# Designing a binder against the copper chaperone CopZ

The target is the copper chaperone CopZ from *Arachnia propionica*.

Target sequence: MKTDYAVAGMTCGHCASHVTEEIQTIKGVKSVSVDWESGRMVIESDEKIPFDAVVEAVAEAGDYTVKEA

Starting binder sequence: SEKEEIFKKLENATDERSVRRLFAALIKLGVSDEEYEIVRKYLRLIKRAIRRLRKEGKEKEIPEVVKELLRRLKAELA

Here is the predicted structure of the unmutated complex.
């Protein structure tokens, strides 16, 4: 399944890479796509990833916030 | 084994990005929920150790510190 998120605060491609790398440490994530210009993030997984895990990973990457889209 | 190859690469990793990517690979190979909590704890400890050693100008100590933390991780997973 693919779940859409909105990430605010990213200002460059390095921001998107940091978010991507943190999301990939979450158990169950198969792939993740982050577009820093639009703020769109899509997580592919067999089961929905708990939103609190996504929030924690995004916060670990930097001063960003995330909402389910 | 693929897990052993990842641990071997981690012993030579000196930057947070490499550690993060290798831990992500380890998790994708399969961990229980209990193992995941242990692995996540050590990912955080290793990242913090690398940050501290770089700030202190002790980058050459990173491999030894990472190896010790990985030894502890393996012991907790056993």
């Amino acid at each position: 399944m693919k779940t859409d998120y909105a990430v605010a605060g990213m200002t460059c491609g390095h921001c998107a890479s940091h978010v991507t790398e943190e999301i990939q440490t979450i158990k169950g994530v198969k792939s993740v796509s982050v577009d820093w210009e639009s703020g769109r993030m899509v997580i592919e997984s067999d089961e929905k990833i708990p939103f609190d895990a996504v929030v924690e990973a995004v916060a670990e990457a930097g001063d960003y916030t995330v909402k389910e889209a | 084994s693929e897990k052993e190859e990842i641990f071997k690469k981690l012993e030579n990793a000196t930057d947070e990005r490499s550690v993060r990517r290798l831990f992500a690979a380890l998790i994708k190979l399969g961990v229980s929920d209990e193992e995941y909590e242990i692995v996540r704890k050590y990912l955080r400890l290793i990242k913090r150790a690398i940050r501290r050693l770089r700030k202190e100008g002790k980058e050459k100590e990173i491999p030894e510190v990472v190896k010790e933390l990985l030894r502890r991780l393996k012991a907790e997973l056993a």

The structures here are computed models, and every outcome was calculated from interface scores, not measured in an experiment.

## Helix 3 at position 33

The starting design is the first current lead, and the first replacement made to it is D33→E, in the binder's helix 3. The D33→E variant shows poorer predicted binding. Neither the lead nor the variant settles into a reliable modelled pose, so there are no contacts to compare. Glutamate keeps aspartate's negative charge on a slightly longer side chain, so a change in charge cannot be the reason. D33 stays.

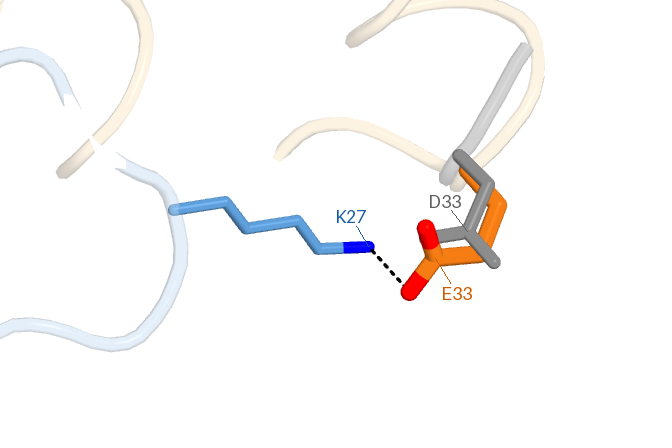
Close-up of D33→E, with the old side chain in gray, the new one in orange and the target's K27 in blue. Throughout, dashed lines are the polar contacts of just the one model drawn; some don't hold up in repeat predictions, and the text doesn't count them.

## Helix 2, facing the target's E21 and V29

The next design pairs R17→Y in helix 2 with K47→R in helix 3. Carrying both, the binder is probably weaker than the current lead. Again neither model gives a pose firm enough to read. R17→Y trades a positive charge for an aromatic ring, while K47→R keeps its charge. The loss of charge at 17 may matter, but the pair was not separated. Both replacements are dropped.

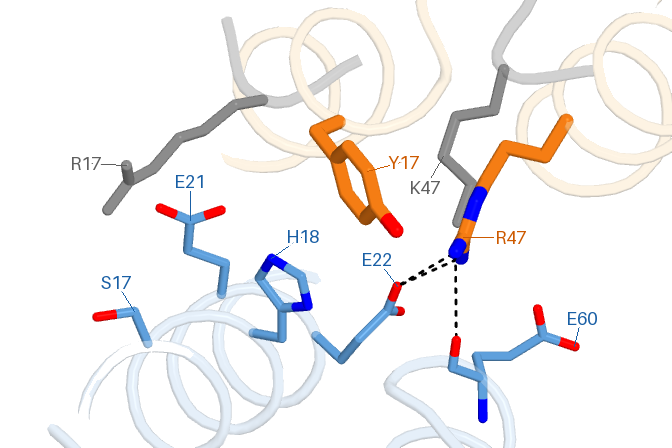
Close-up of R17→Y and K47→R, with the target's S17, H18, E21, E22 and E60 drawn.

Two histidines come next, R17→H and K28→H, both in helix 2. The model says the pair strengthens the interface with the target. The complex now has a readable pose: H17 hydrogen-bonds to the target's E21 and lies against it, while the H28 side chain hydrogen-bonds to the backbone of the target's V29. Histidine is polar and fairly compact, which plausibly suits both spots, though how the two share the gain is unknown. Both are carried forward, and the current lead now has H17 and H28.

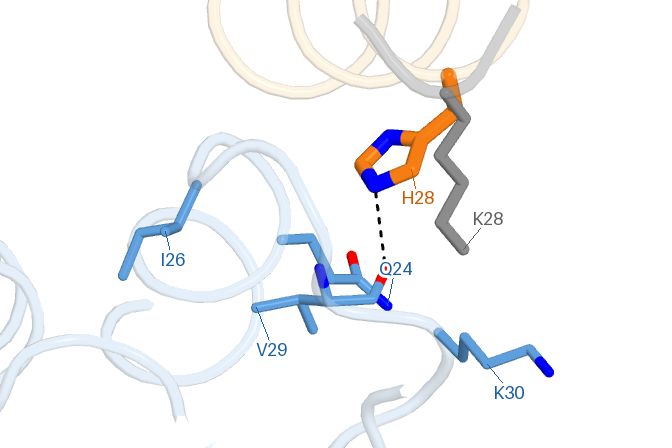
Close-up of K28→H, with the target's Q24, I26, V29 and K30 drawn.

## Helices 1 and 4

K60→G and K74→R both fall in helix 4. Versus the current lead, this design is predicted to bind about equally well. None of the four side chains, old or new, keeps a lasting contact with the target. Elsewhere, the binder's R44 gains a salt bridge with the target's E56, with no visible benefit to the prediction. Distance from the target probably explains why so little changes. The lead stays as it was.

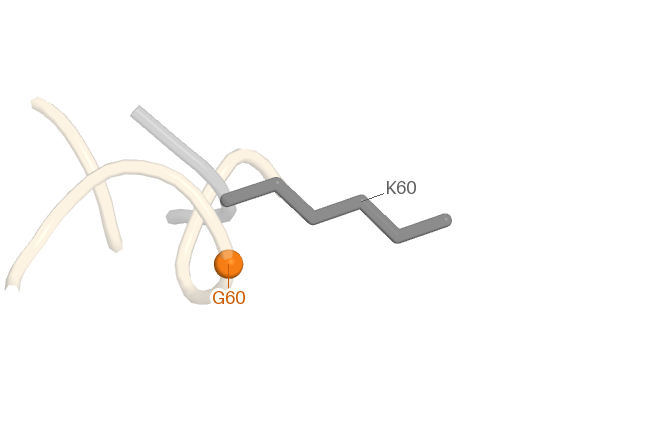
Close-up of K60→G, where no target residue is close enough to be drawn.

K9→R in helix 1 is now combined with E59→P in helix 4. With these replacements, the binder is predicted to hold the target about as firmly as before. Positions 9 and 59 make no lasting contact in either version. The binder's R40 changes partners, losing a hydrogen bond to the target's T25 and gaining a salt bridge with E56. These two shifts may roughly cancel. Neither replacement is kept.

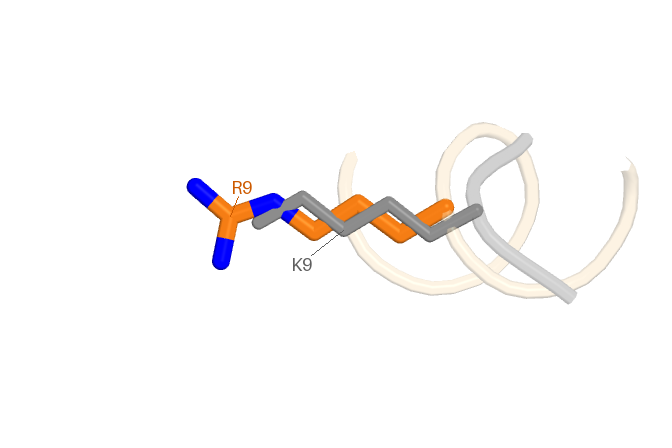
Close-up of K9→R, where no target residue is close enough to be drawn.

K9→R returns, this time beside E5→R, also in helix 1. The model suggests that the pair leaves affinity for the target about where it was. E5→R reverses a charge, yet neither position touches the target steadily before or after. R44 again picks up a salt bridge with the target's E56. A charge reversal this far from the target probably has little to act on. The lead is unchanged.

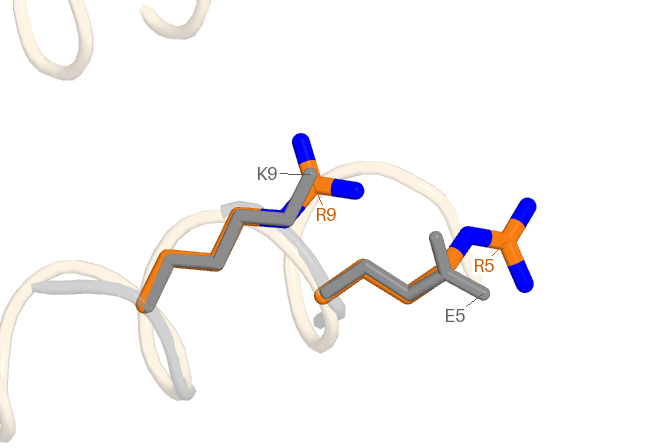
Close-up of E5→R and K9→R, where no target residue is close enough to be drawn.

## Helices 2 and 3 and their loop, around the target's T25 and K27

R21→M and I27→L are both in helix 2. The variant shows far poorer predicted binding. In the current lead, R21 only just reaches the target's E21, but I27 sits snugly against T25 and K27. The variant has no dependable pose, so its contacts cannot be read. Leucine is as greasy as isoleucine but differently branched, so shape may count at position 27. The loss of charge at 21 could also contribute. Both original residues stay.

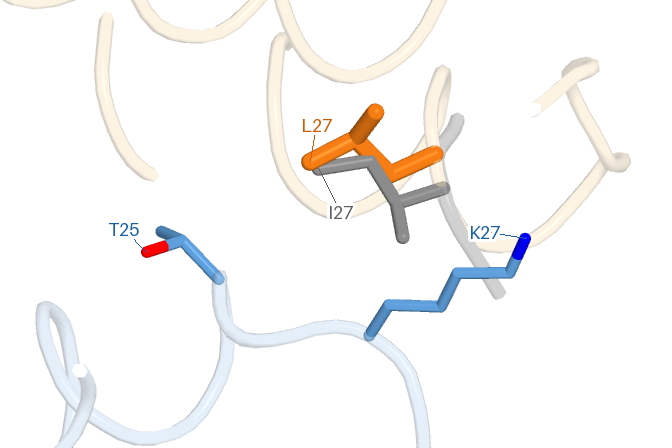
Close-up of I27→L, with the target's T25 and K27 drawn.

The next design joins H17→A in helix 2 to R40→H in helix 3. Carrying both, the binder is probably weaker than the current lead. Before the change, H17 hydrogen-bonds to and rests against the target's E21, and R40 hydrogen-bonds to T25. Afterwards the pose is no longer trustworthy. Alanine is small and has no polar group to offer E21, a likely part of the loss, but the share due to R40→H is unknown. H17 and R40 remain.

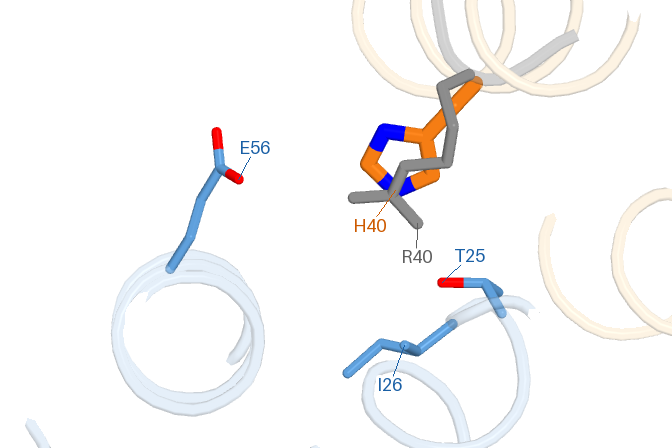
Close-up of R40→H, with the target's T25, I26 and E56 drawn.

V31→E, in the loop, is tried with Y36→L, in helix 3. The model says the pair weakens the interface with the target, and by a wide margin. In the lead, V31 hydrogen-bonds to the target's K27 through its own backbone, while the Y36 side chain hydrogen-bonds to the backbone of K27 and covers that residue. No clear pose survives the change. Leucine can still fill space but has no hydroxyl for a hydrogen bond, which may explain part of the drop. V31 and Y36 are retained.

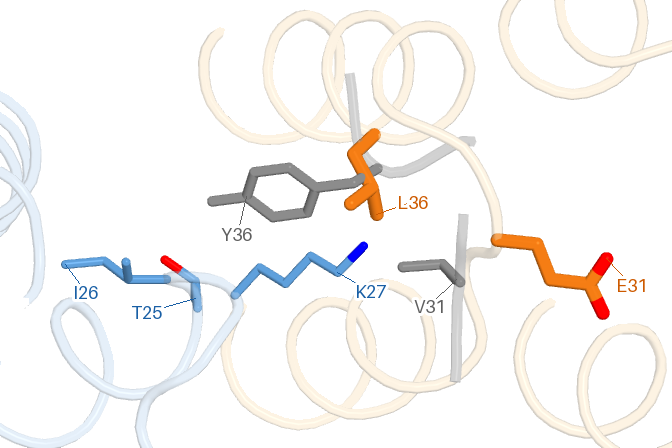
Close-up of V31→E and Y36→L, with the target's T25, I26 and K27 drawn.

## Helices 2 to 4, around the target's E21, E22 and E60

R20→N in helix 2 is paired with K47→R in helix 3. Versus the current lead, this design is predicted to bind worse. R20 forms salt bridges with the target's E21 and E22 and lies along both; K47 forms salt bridges with E22 and E60. The variant's contacts cannot be read with any confidence. Asparagine is shorter and uncharged, so it cannot replace R20's salt bridges. Arginine at 47 keeps the charge, which makes its part harder to judge. Neither replacement is adopted.

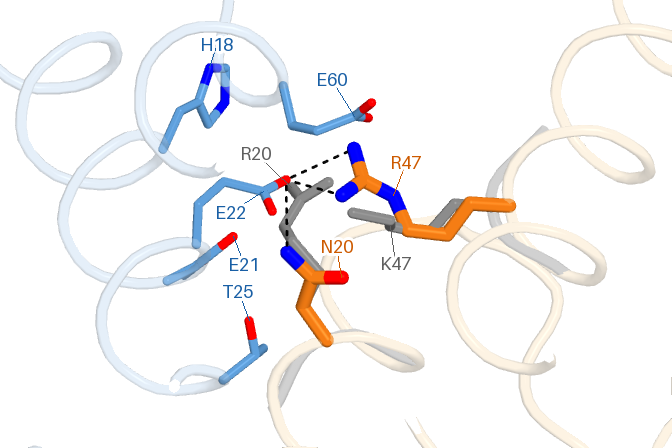
Close-up of R20→N and K47→R, with the target's H18, E21, E22, T25 and E60 drawn.

L22→G in helix 2 and L70→I in helix 4 come as a pair. With them, the binder is predicted to hold the target more firmly. The contacts do not explain this: neither position touches the target steadily in either version, and the hydrogen bond from H28 to the backbone of the target's V29 even disappears. Both replacements are carried forward, so G22 and I70 join the current lead, without showing which of them helps.

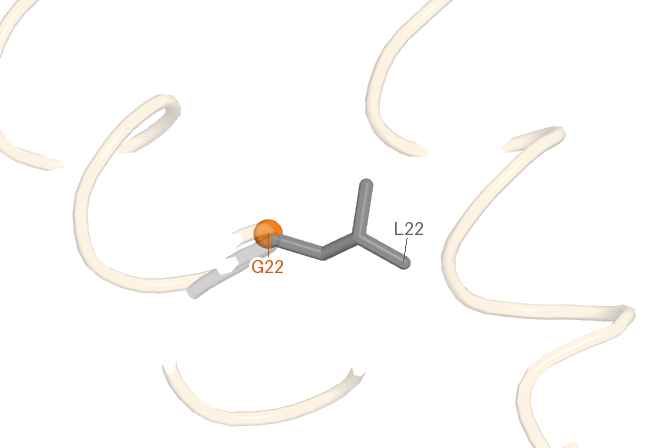
Close-up of L22→G, where no target residue is close enough to be drawn.

R20→A is tested together with R51→E in helix 3. The model suggests that this leaves affinity for the target far lower than before. In the lead, R20 forms salt bridges with the target's E21 and E22 and also hydrogen-bonds to H18, while R51 forms a salt bridge with E60. The variant yields no pose worth reading. One replacement removes a positive charge and the other sets a negative one where R51 met E60, so lost attraction and new repulsion are both likely. R20 and R51 stay.

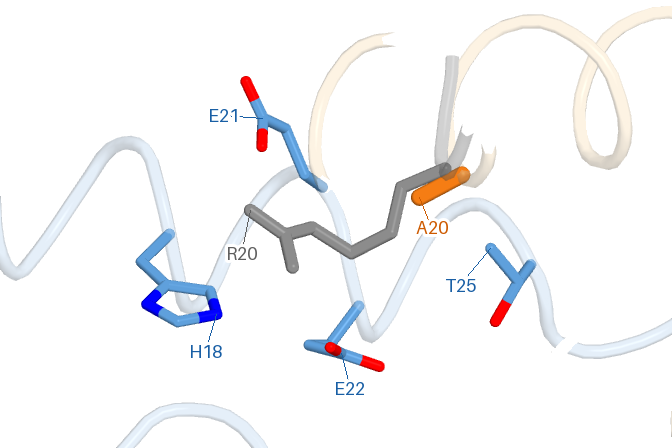
Close-up of R20→A, laid onto the earlier design's pose, with the target's H18, E21, E22 and T25 drawn.

R20→W now appears with D33→S in helix 3. The variant shows much poorer predicted binding. R20 has the same contacts as in the previous comparison, and D33 forms a salt bridge with the target's K27. The new pose is too uncertain to interpret. Tryptophan is large and aromatic but has no charge to pair with E21 and E22, so bulk alone probably cannot stand in for arginine. Serine likewise cannot form D33's salt bridge. Both replacements are rejected.

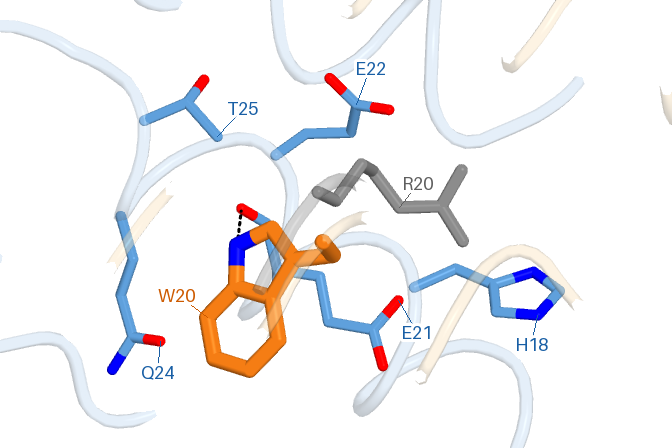
Close-up of R20→W, with the target's H18, E21, E22, Q24 and T25 drawn.

K47→L, in helix 3, is made alone. Carrying it, the binder is probably stronger than the current lead. K47's salt bridges with the target's E22 and E60 go, and L47 makes only marginal contact with E22. R20 also loses its contacts with H18. In exchange, R44 gains salt bridges with E22 and E56, and R40 gains one with E56. The nearby arginines may therefore make up for the lysine's lost charge. L47 is carried forward.

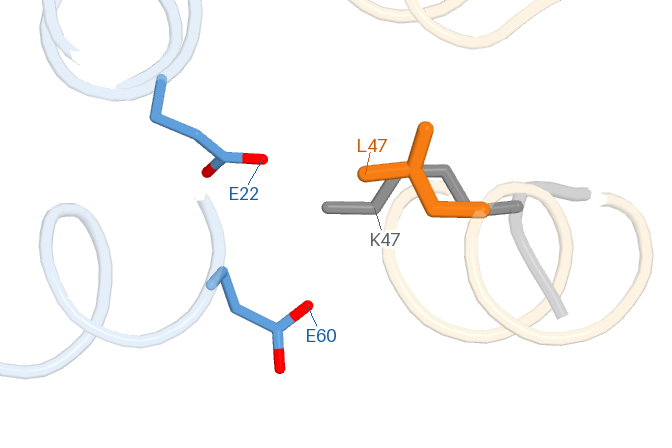
Close-up of K47→L, with the target's E22 and E60 drawn.

## Helices 3 and 4, at positions 37, 64 and 74

E37→A in helix 3 is combined with E64→R in helix 4. The model says the pair strengthens the interface with the target. Neither position has a lasting target contact before or after, so the contacts leave the gain unexplained. Both changes remove negative charge from the binder, which might favor approach to a target rich in acidic residues. A37 and R64 enter the current lead together.

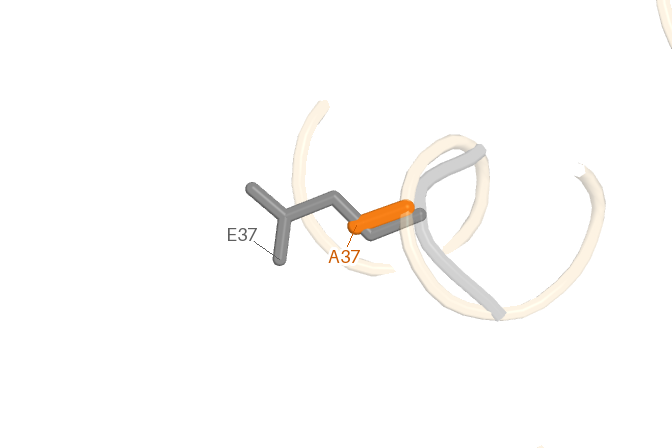
Close-up of E37→A, where no target residue is close enough to be drawn.

K74→R, in helix 4, is now tried alone. Versus the current lead, it is predicted to bind about equally well. Position 74 stays clear of the target in both versions, and the positive charge is kept, which probably explains the small effect. R44's salt bridge with the target's E60 is lost without a clear cost. K74 remains.

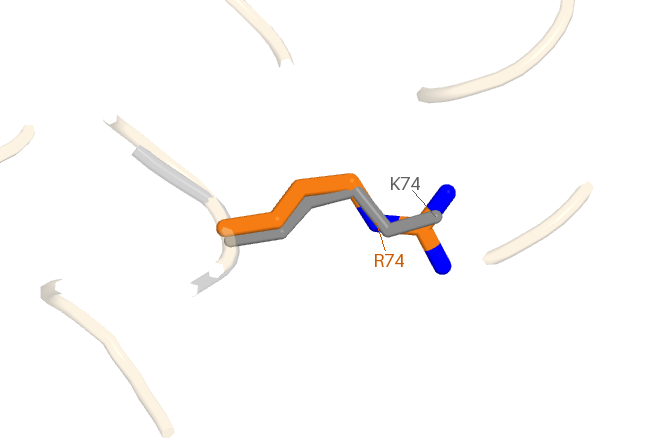
Close-up of K74→R, where no target residue is close enough to be drawn.

## The overall best design

The best design is the lead carrying H17, G22, H28, A37, L47, R64 and I70. It is predicted to bind far better than the start, with a confident modelled interface.

Best binder sequence: SEKEEIFKKLENATDEHSVRRGFAALIHLGVSDEEYAIVRKYLRLILRAIRRLRKEGKEKEIPRVVKELIRRLKAELA

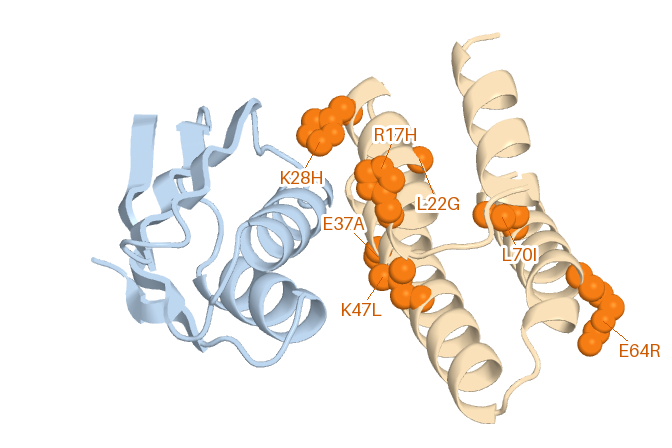
The whole complex, with the target in pale blue, the binder in pale orange and the side chains that differ from the start as orange spheres.

## What this target wants from a binder

The predictions favor positive side chains facing the target's acidic residues. R20 meets E21 and E22, R44 meets E22, E56 and E60, R40 meets E56, and R51 meets E60. Asparagine, alanine and tryptophan at 20 all fare worse, though always alongside a second replacement. Not every positive charge is needed: K47→L, tested alone, is favored.

Around T25 and K27, the predictions favor a close-fitting isoleucine at 27, a tyrosine at 36 that can both cover K27 and hydrogen-bond, and an aspartate at 33 to pair with K27. Histidines at 17 and 28 arrived together, so their separate worth is unsettled.

What the predictions advise against is neutral residues at 20, a negative one at 51, and changes to 27, 33 or 36 made on rough similarity alone. Away from the interface, swaps at 9 and 74 change little, while the gains that came with G22 and I70, and with A37 and R64, remain unexplained by contacts.